Designing a minibinder against a Zavarzinia phasin family protein

The target is a phasin family protein from Zavarzinia sp., possibly one domain of it: MTDTATETIKATTEQVKGKIDQALKAFEDAGSSSKETYEAFVSSFNITVKGFEGVSAETAAYTKKAVEDLVAVSKTVVGAKSLREVVDIQNDYTKAAFDNFLAFTNKIGEMTVQFTQEAVEPVSRQLGTVFKKFAQPVA

The starting design is a 64-residue minibinder: SKSPAEEALESLEEFAEEPVENPGKHIGEFARKHKAFHVALYKKLLEKFPDDPLYEEVKRIVEN

Structure prediction before any mutation:
């Protein structure tokens, strides 16, 4: 498992490097603003990578809390003195677990919207700069 | 001595202290331990309430 994960990371890294080189060449072939445009896309990719790292960390934190909460409920259920009490405890847990899942989902959604908006900004700004250059007469 | 349900609970408690390296794998490992706990718990409850309608649910869990 660890060796397979390491090989996957290496292969993915080489693919990303190859795609970056291809994009750079295409931008250099395309025209006069290609370096600034390439840098805008690199900035966008970096923001996107950071966004996914945050989502991954939040998901791990949610998973750990969910496991901890379920263990706590299991301790309470072991001490139950009737079958009705077991059902009541598990029903209350289910309601709380569903609320926590919704909160987690909302948090991920907010993070995704936020980093998507941030990732678009450098490219959007660069496209505006390029448009101004081509829309203005040479002085 | 400890009942099988209490032993399974201790296993769950020990697992809960482990860091989450891969959420999907972590959830899968926990689910297997939690199923073992539920089977042990329901068997304990069936000793106290032998005609309980939950018997069919315990049977399904054990057979899966």

The site is a largely nonpolar helical stretch of the target, running from around Thr59 through Val67, Leu70 and Val77, then past a short loop to Leu83. The binder meets it with its first two helices and the loop after each. All structures and binding effects described here come from computation, not experiment. Each candidate is made from, and compared with, the best design so far, called the working design.

The first candidate models isoleucine in place of Leu12 together with leucine in place of Phe49, and this appears to impair binding. The binder's Leu12 only grazes target Val71 and Ser74, while Phe49 rests on target Ser82. The mutant has no reliable pose, and neither mutation can be singled out.

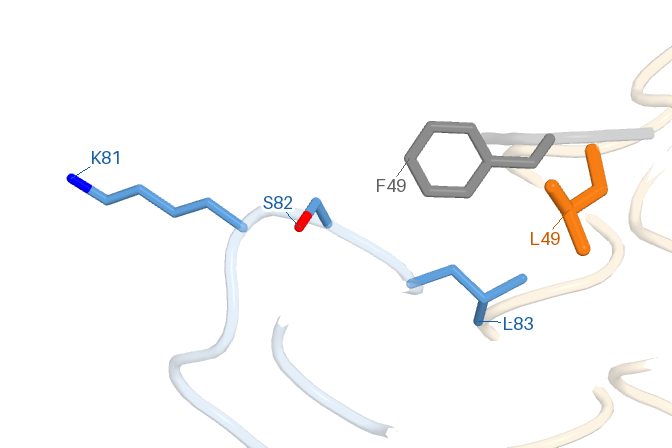
Leucine in place of Phe49, overlaid on the earlier pose near target Lys81, Ser82 and Leu83, with the old side chain gray, the new one orange and target residues blue. Throughout, dashed lines are the polar contacts of just the one model drawn; the description keeps to bonds found in a majority of the models.

Leucine in place of His34, with glutamate in place of Asp52, renders the binder more potent in the prediction. Leu34 keeps the histidine's contact with target Leu70 but gives up its hydrogen bond to Ser74, and Glu52 still lies against target Leu83. The pose shifts: binder Leu9 moves from target Ser74 and Lys75 to Leu70 and Val71, binder Phe15 reaches target Thr63, and binder Glu13 loses its salt bridge to target Lys75. Better nonpolar packing may outweigh the lost polar bonds. Both mutations enter the working design.

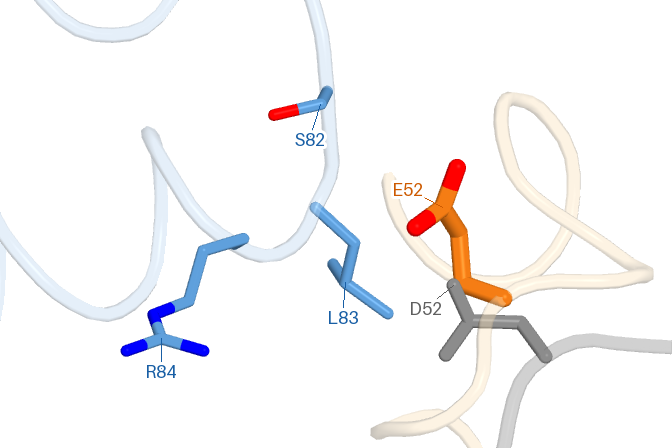
Glutamate in place of Asp52, near target Ser82, Leu83 and Arg84.

Once serine is put in place of Pro23, the modeled interaction is severely undermined. The proline, early in the binder's second helix, sits against target Val55, Ser56 and Thr59. Serine yields no dependable pose, perhaps because it lacks the ring's rigidity and nonpolar surface.

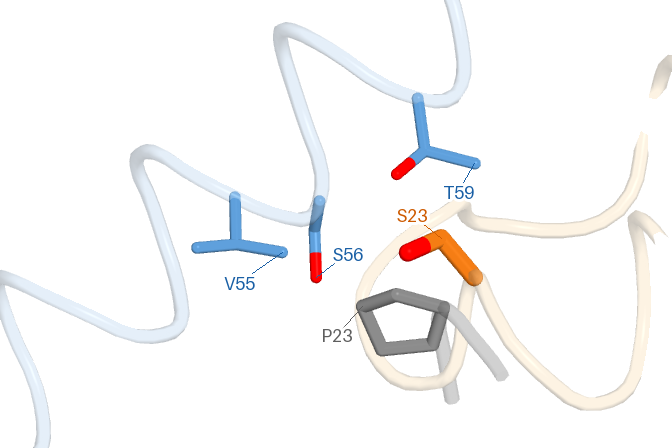
Serine in place of Pro23, overlaid on the earlier pose near target Val55, Ser56 and Thr59.

With phenylalanine in place of Leu9, the candidate likely ranks far below the working design. This first-helix leucine nestles against target Leu70 and Val71, and the mutant cannot be placed with confidence. The ring may be too bulky for that spot.

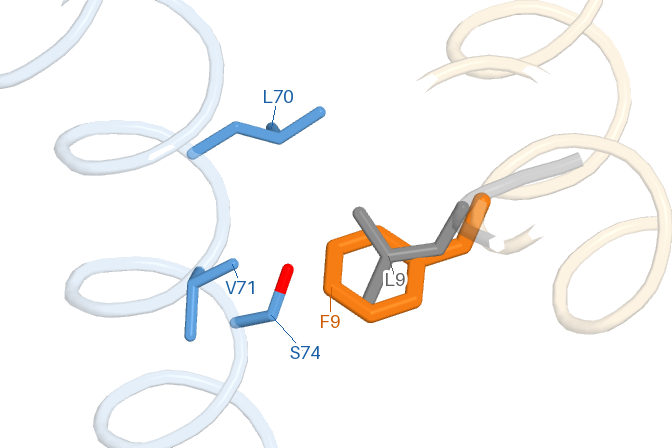
Phenylalanine in place of Leu9, near target Leu70, Val71 and Ser74.

The mutant with tryptophan in place of Glu52 is expected to bind less avidly than the working design. Both side chains touch target Leu83, but binder Leu54 now loses target Arg84 and Val87, and binder Val58 loses Leu83. The large ring seems to displace its neighbors.

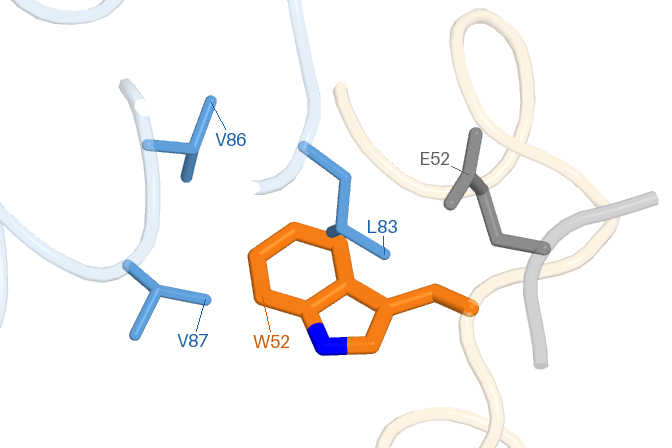
Tryptophan in place of Glu52, near target Leu83, Val86 and Val87, with the old binder overlaid on the new pose.

What is modeled next is arginine in place of His38, and it appears to impair binding greatly. The histidine, in the binder's second helix, only brushes target Leu70, Gln90 and Tyr93, yet arginine leaves no trustworthy pose. Such light contacts do not explain so large a loss.

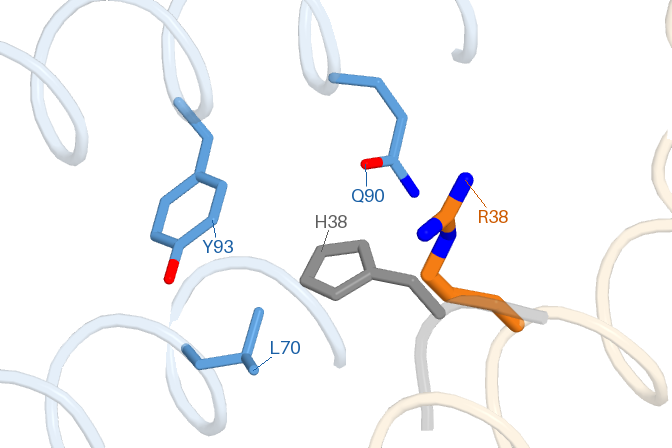
Arginine in place of His38, near target Leu70, Gln90 and Tyr93.

Leucine in place of Pro4, with tyrosine in place of Phe49, makes for a less potent binder in the model. Pro4 has no lasting contact with the target, whereas Phe49 now lies along target Lys81, Ser82 and Leu83. No firm pose emerges, and the cause could be the added hydroxyl, a change at the start of the first helix, or both.

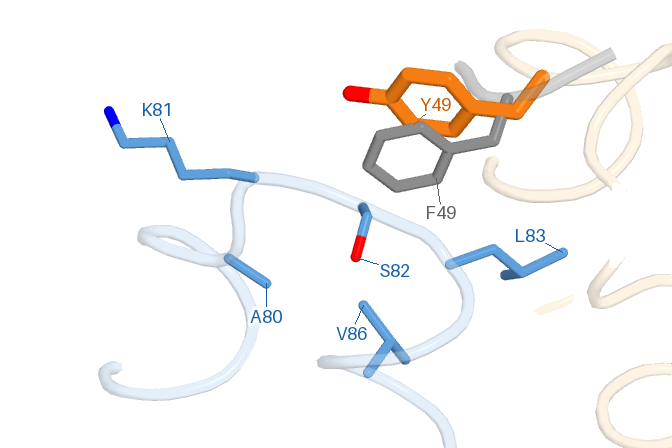
Tyrosine in place of Phe49, overlaid on the earlier pose near target residues Ala80 to Leu83 and Val86.

Once phenylalanine is put in place of His38 and tyrosine in place of Phe49, the predicted interaction is badly undermined. The binder finds no settled pose to replace the histidine's light contacts or the phenylalanine's hold on target Lys81 to Leu83. Tyr49 is common to this setback and the previous one, but it has not been tried alone.

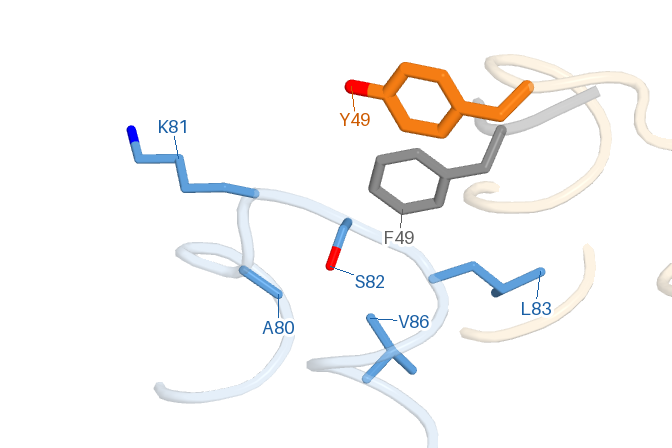
Tyrosine in place of Phe49, overlaid on the earlier pose beside target Ala80, Lys81, Ser82, Leu83 and Val86.

With isoleucine in place of Val20 and aspartate in place of Lys48, the candidate likely binds far less well than the working design. Val20, in the binder's first loop, rests on target Ser56, Thr59 and Ala60 and forms a backbone hydrogen bond to Ser56. Binder Lys48 just reaches target Val78 and Ala80. The mutant's pose is uncertain, and the added bulk cannot be separated here from the charge reversal.

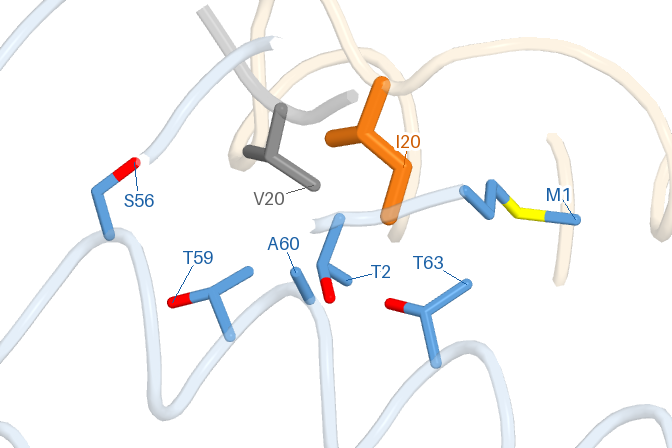
Isoleucine in place of Val20, near target Ser56, Thr59, Ala60 and Thr63.

The mutant with tyrosine in place of Phe37 is predicted to bind far more avidly than the working design. Either ring, projecting from the binder's second helix, lies against target Leu70, so the contacts do not account for the gain. The hydroxyl might suit the nearby target Ser74, although no hydrogen bond appears in this model. Tyr37 joins the working design.

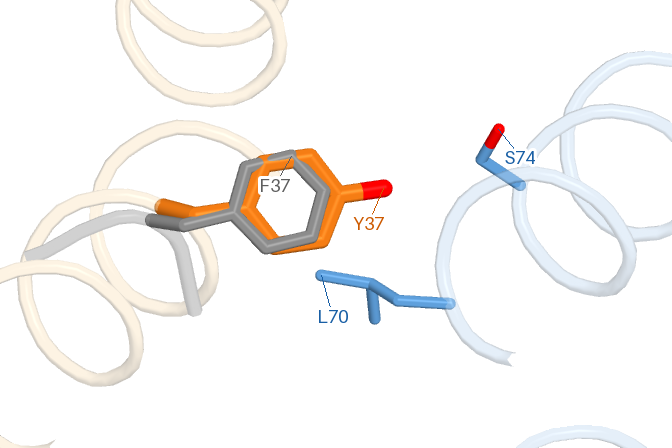
Tyrosine in place of Phe37, near target Leu70 and Ser74.

Phenylalanine in place of Leu12 is modeled next, and it appears to impair binding sharply. In the working design this leucine leans on target Val67, while the mutant has no convincing pose. As at binder position 9, an aromatic ring may not fit where leucine does.

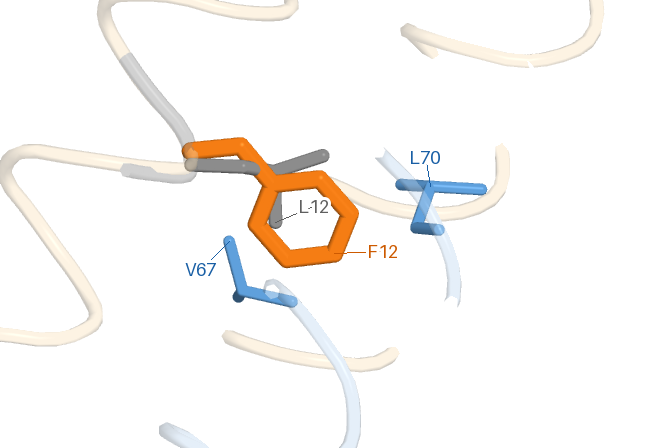
Phenylalanine in place of Leu12, near target Val67 and Leu70.

Alanine in place of Pro23 renders the binder far less potent in the prediction. The proline covers target Val55, Ser56 and Thr59, and alanine, like serine, gives no reliable pose. Since polar and nonpolar replacements both fare poorly, the ring's shape or its restraint on the backbone probably matters.

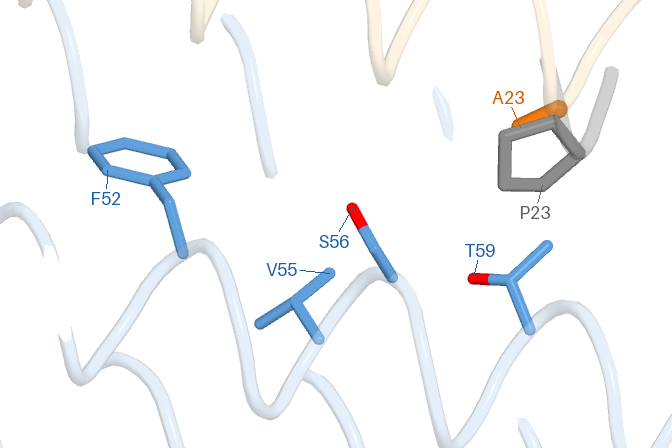
Alanine in place of Pro23, overlooking target Phe52, Val55, Ser56 and Thr59.

Once tyrosines are put in place of both Glu17 and Lys48, the computed interaction is greatly weakened. Binder Glu17 forms a salt bridge with target Lys64, and binder Lys48 now hydrogen bonds to the backbone of target Val78. The mutant's placement is unresolved. Losing either charged side chain could be responsible.

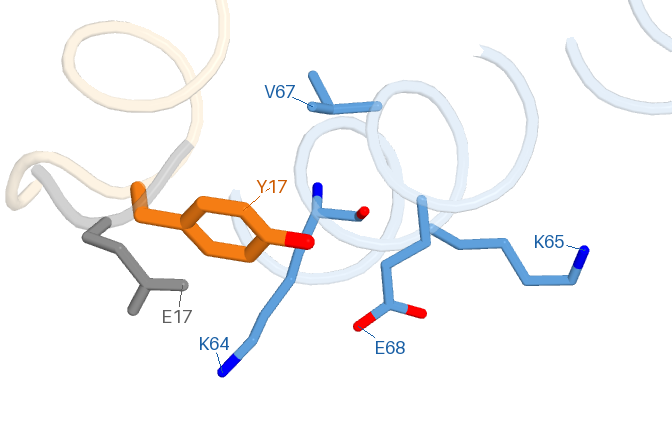
Tyrosine in place of Glu17, overlaid on the earlier pose near target Lys64, Lys65, Val67 and Glu68.

With glutamate in place of Leu41, the candidate likely ranks below the working design. The leucine sits against target Val77, which glutamate hardly reaches. Two hydrogen bonds also disappear, from binder His38 to target Gln90 and from binder Glu52 to the backbone of target Leu83. A charge is presumably a poor partner for the nonpolar valine.

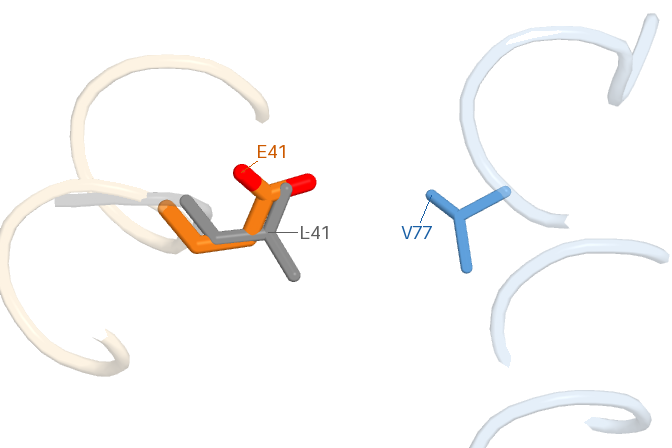
Glutamate in place of Leu41, near target Val77.

The mutant with isoleucine in place of Val20, this time alone, is expected to bind far less avidly than the working design. Isoleucine meets the same target residues, Ser56, Thr59 and Ala60. Binder Tyr37 gains a hydrogen bond to target Ser74, but binder His26 loses its packing against target Thr63. One extra carbon may be enough to upset a close fit.

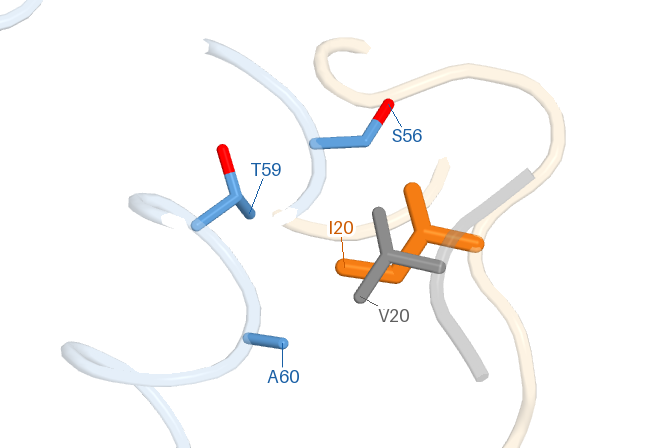
Isoleucine in place of Val20, near target Ser56, Thr59 and Ala60.

The next candidate models glutamine in place of Leu9, which appears to impair binding heavily. Glutamine keeps the contact with target Val71 but loses Leu70, and a new hydrogen bond from binder Tyr37 to target Ser74 does not compensate. Together with the phenylalanine result, this suggests that the position needs both the size and the nonpolar character of leucine.

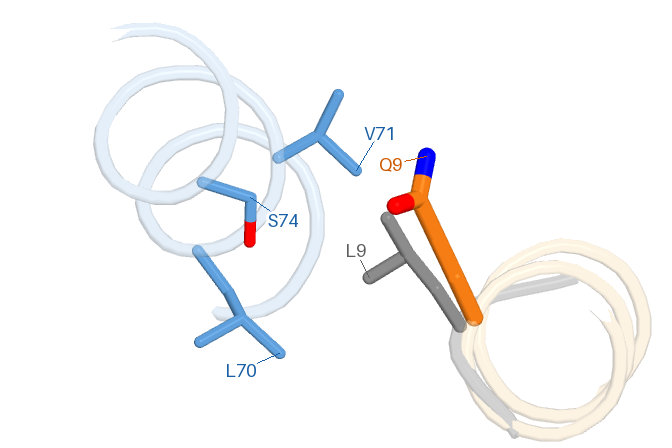
Glutamine in place of Leu9, near target Leu70, Val71 and Ser74.

Aspartate in place of Glu52 renders the binder more potent in the model. Both acids touch target Leu83 and hydrogen bond to its backbone, so the contacts do not distinguish them. The shorter side chain may hold that bond with less freedom to move. This return to the starting residue enters the working design, and it hints that Leu34 drove the earlier paired gain.

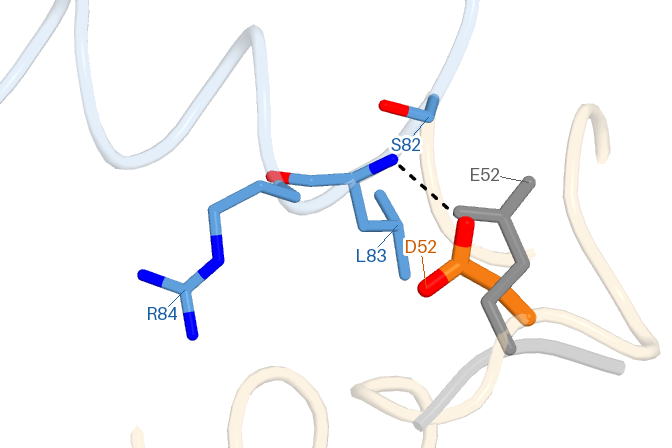
Aspartate in place of Glu52, near target Ser82, Leu83 and Arg84.

Once asparagine is put in place of His38 and phenylalanine in place of Leu41, the predicted interaction stays about as strong as in the working design. Asn38 drops the hydrogen bond to target Gln90 and only skims Leu70, while Phe41 spreads from target Val77 onto Ser74 and Val78. Binder Tyr37 and the Val20 backbone gain hydrogen bonds to target Ser74 and Ser56, respectively, but binder Leu9, Glu13 and Pro23 each lose some packing. Gains and losses may cancel, and neither mutation is kept.

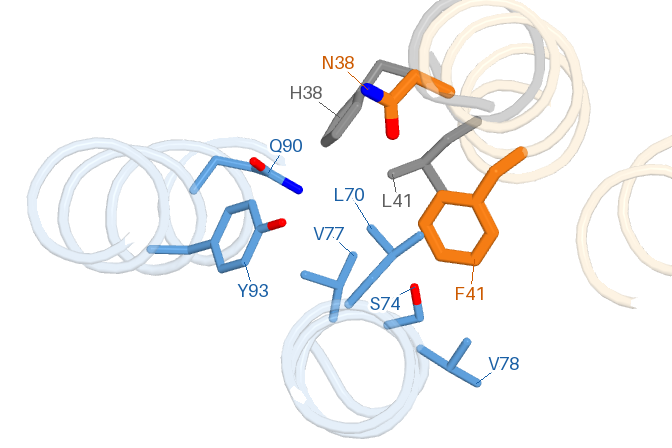
Phenylalanine in place of Leu41 and asparagine in place of His38, near target Leu70, Ser74, Val77, Val78, Gln90 and Tyr93.

With asparagine in place of Asp52, the candidate likely ranks far below the working design. Asparagine still touches target Leu83 but loses the hydrogen bond to its backbone, and binder Leu41 comes away from target Val77. The two side chains are similar in size, so the charged carboxylate, a stronger hydrogen bond acceptor, seems to be what counts.

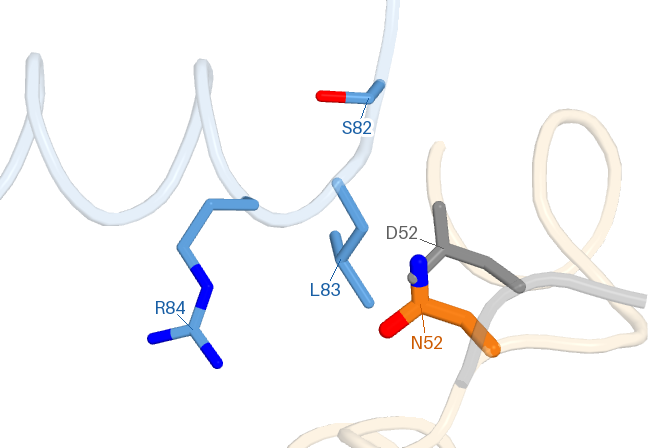
Asparagine in place of Asp52, near target Ser82, Leu83 and Arg84.

The best design overall carries leucine in place of His34 and tyrosine in place of Phe37, with Asp52 restored. Its modeled interface is confident, and it is predicted to bind far better than the starting design.

Its sequence is: SKSPAEEALESLEEFAEEPVENPGKHIGEFARKLKAYHVALYKKLLEKFPDDPLYEEVKRIVEN

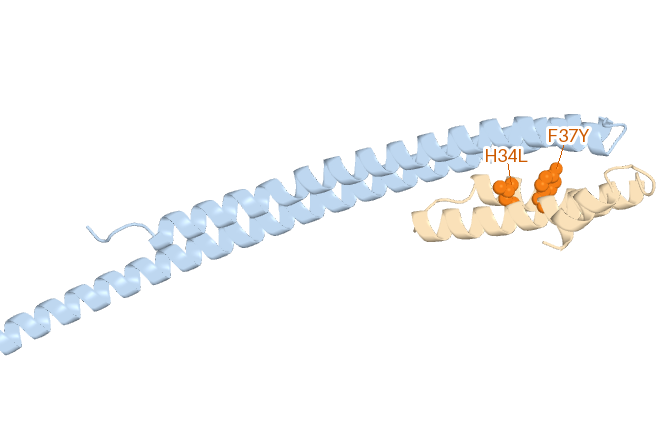
The final complex, with the target pale blue, the binder pale orange and the side chains that differ from the start as orange spheres.

For this target, the predictions favor a closely fitted nonpolar core. Binder Leu9, Leu34 and Tyr37 surround target Leu70, while binder Leu12 covers target Val67. At position 37, tyrosine is strongly preferred to phenylalanine. Position 41, facing target Val77, appears to need a nonpolar side chain, either leucine or possibly phenylalanine.

At one end of the site, the models favor binder Val20 and Pro23 against the target's Val55 to Ala60 stretch. At the other, they favor a short acid, binder Asp52, bonded to the backbone of target Leu83, with binder Phe49 packed alongside. The best design also keeps a salt bridge from binder Glu17 to target Lys64 and a hydrogen bond from binder His38 to target Gln90, though no candidate isolates the value of either bond.

The predictions argue against phenylalanine at binder positions 9 and 12, glutamine at 9, isoleucine at 20, serine or alanine at 23, arginine at 38, glutamate at 41, and tryptophan or asparagine at 52. Overall, they favor matching each side chain's size and chemistry to its spot over simply adding bulk or hydrogen bonds.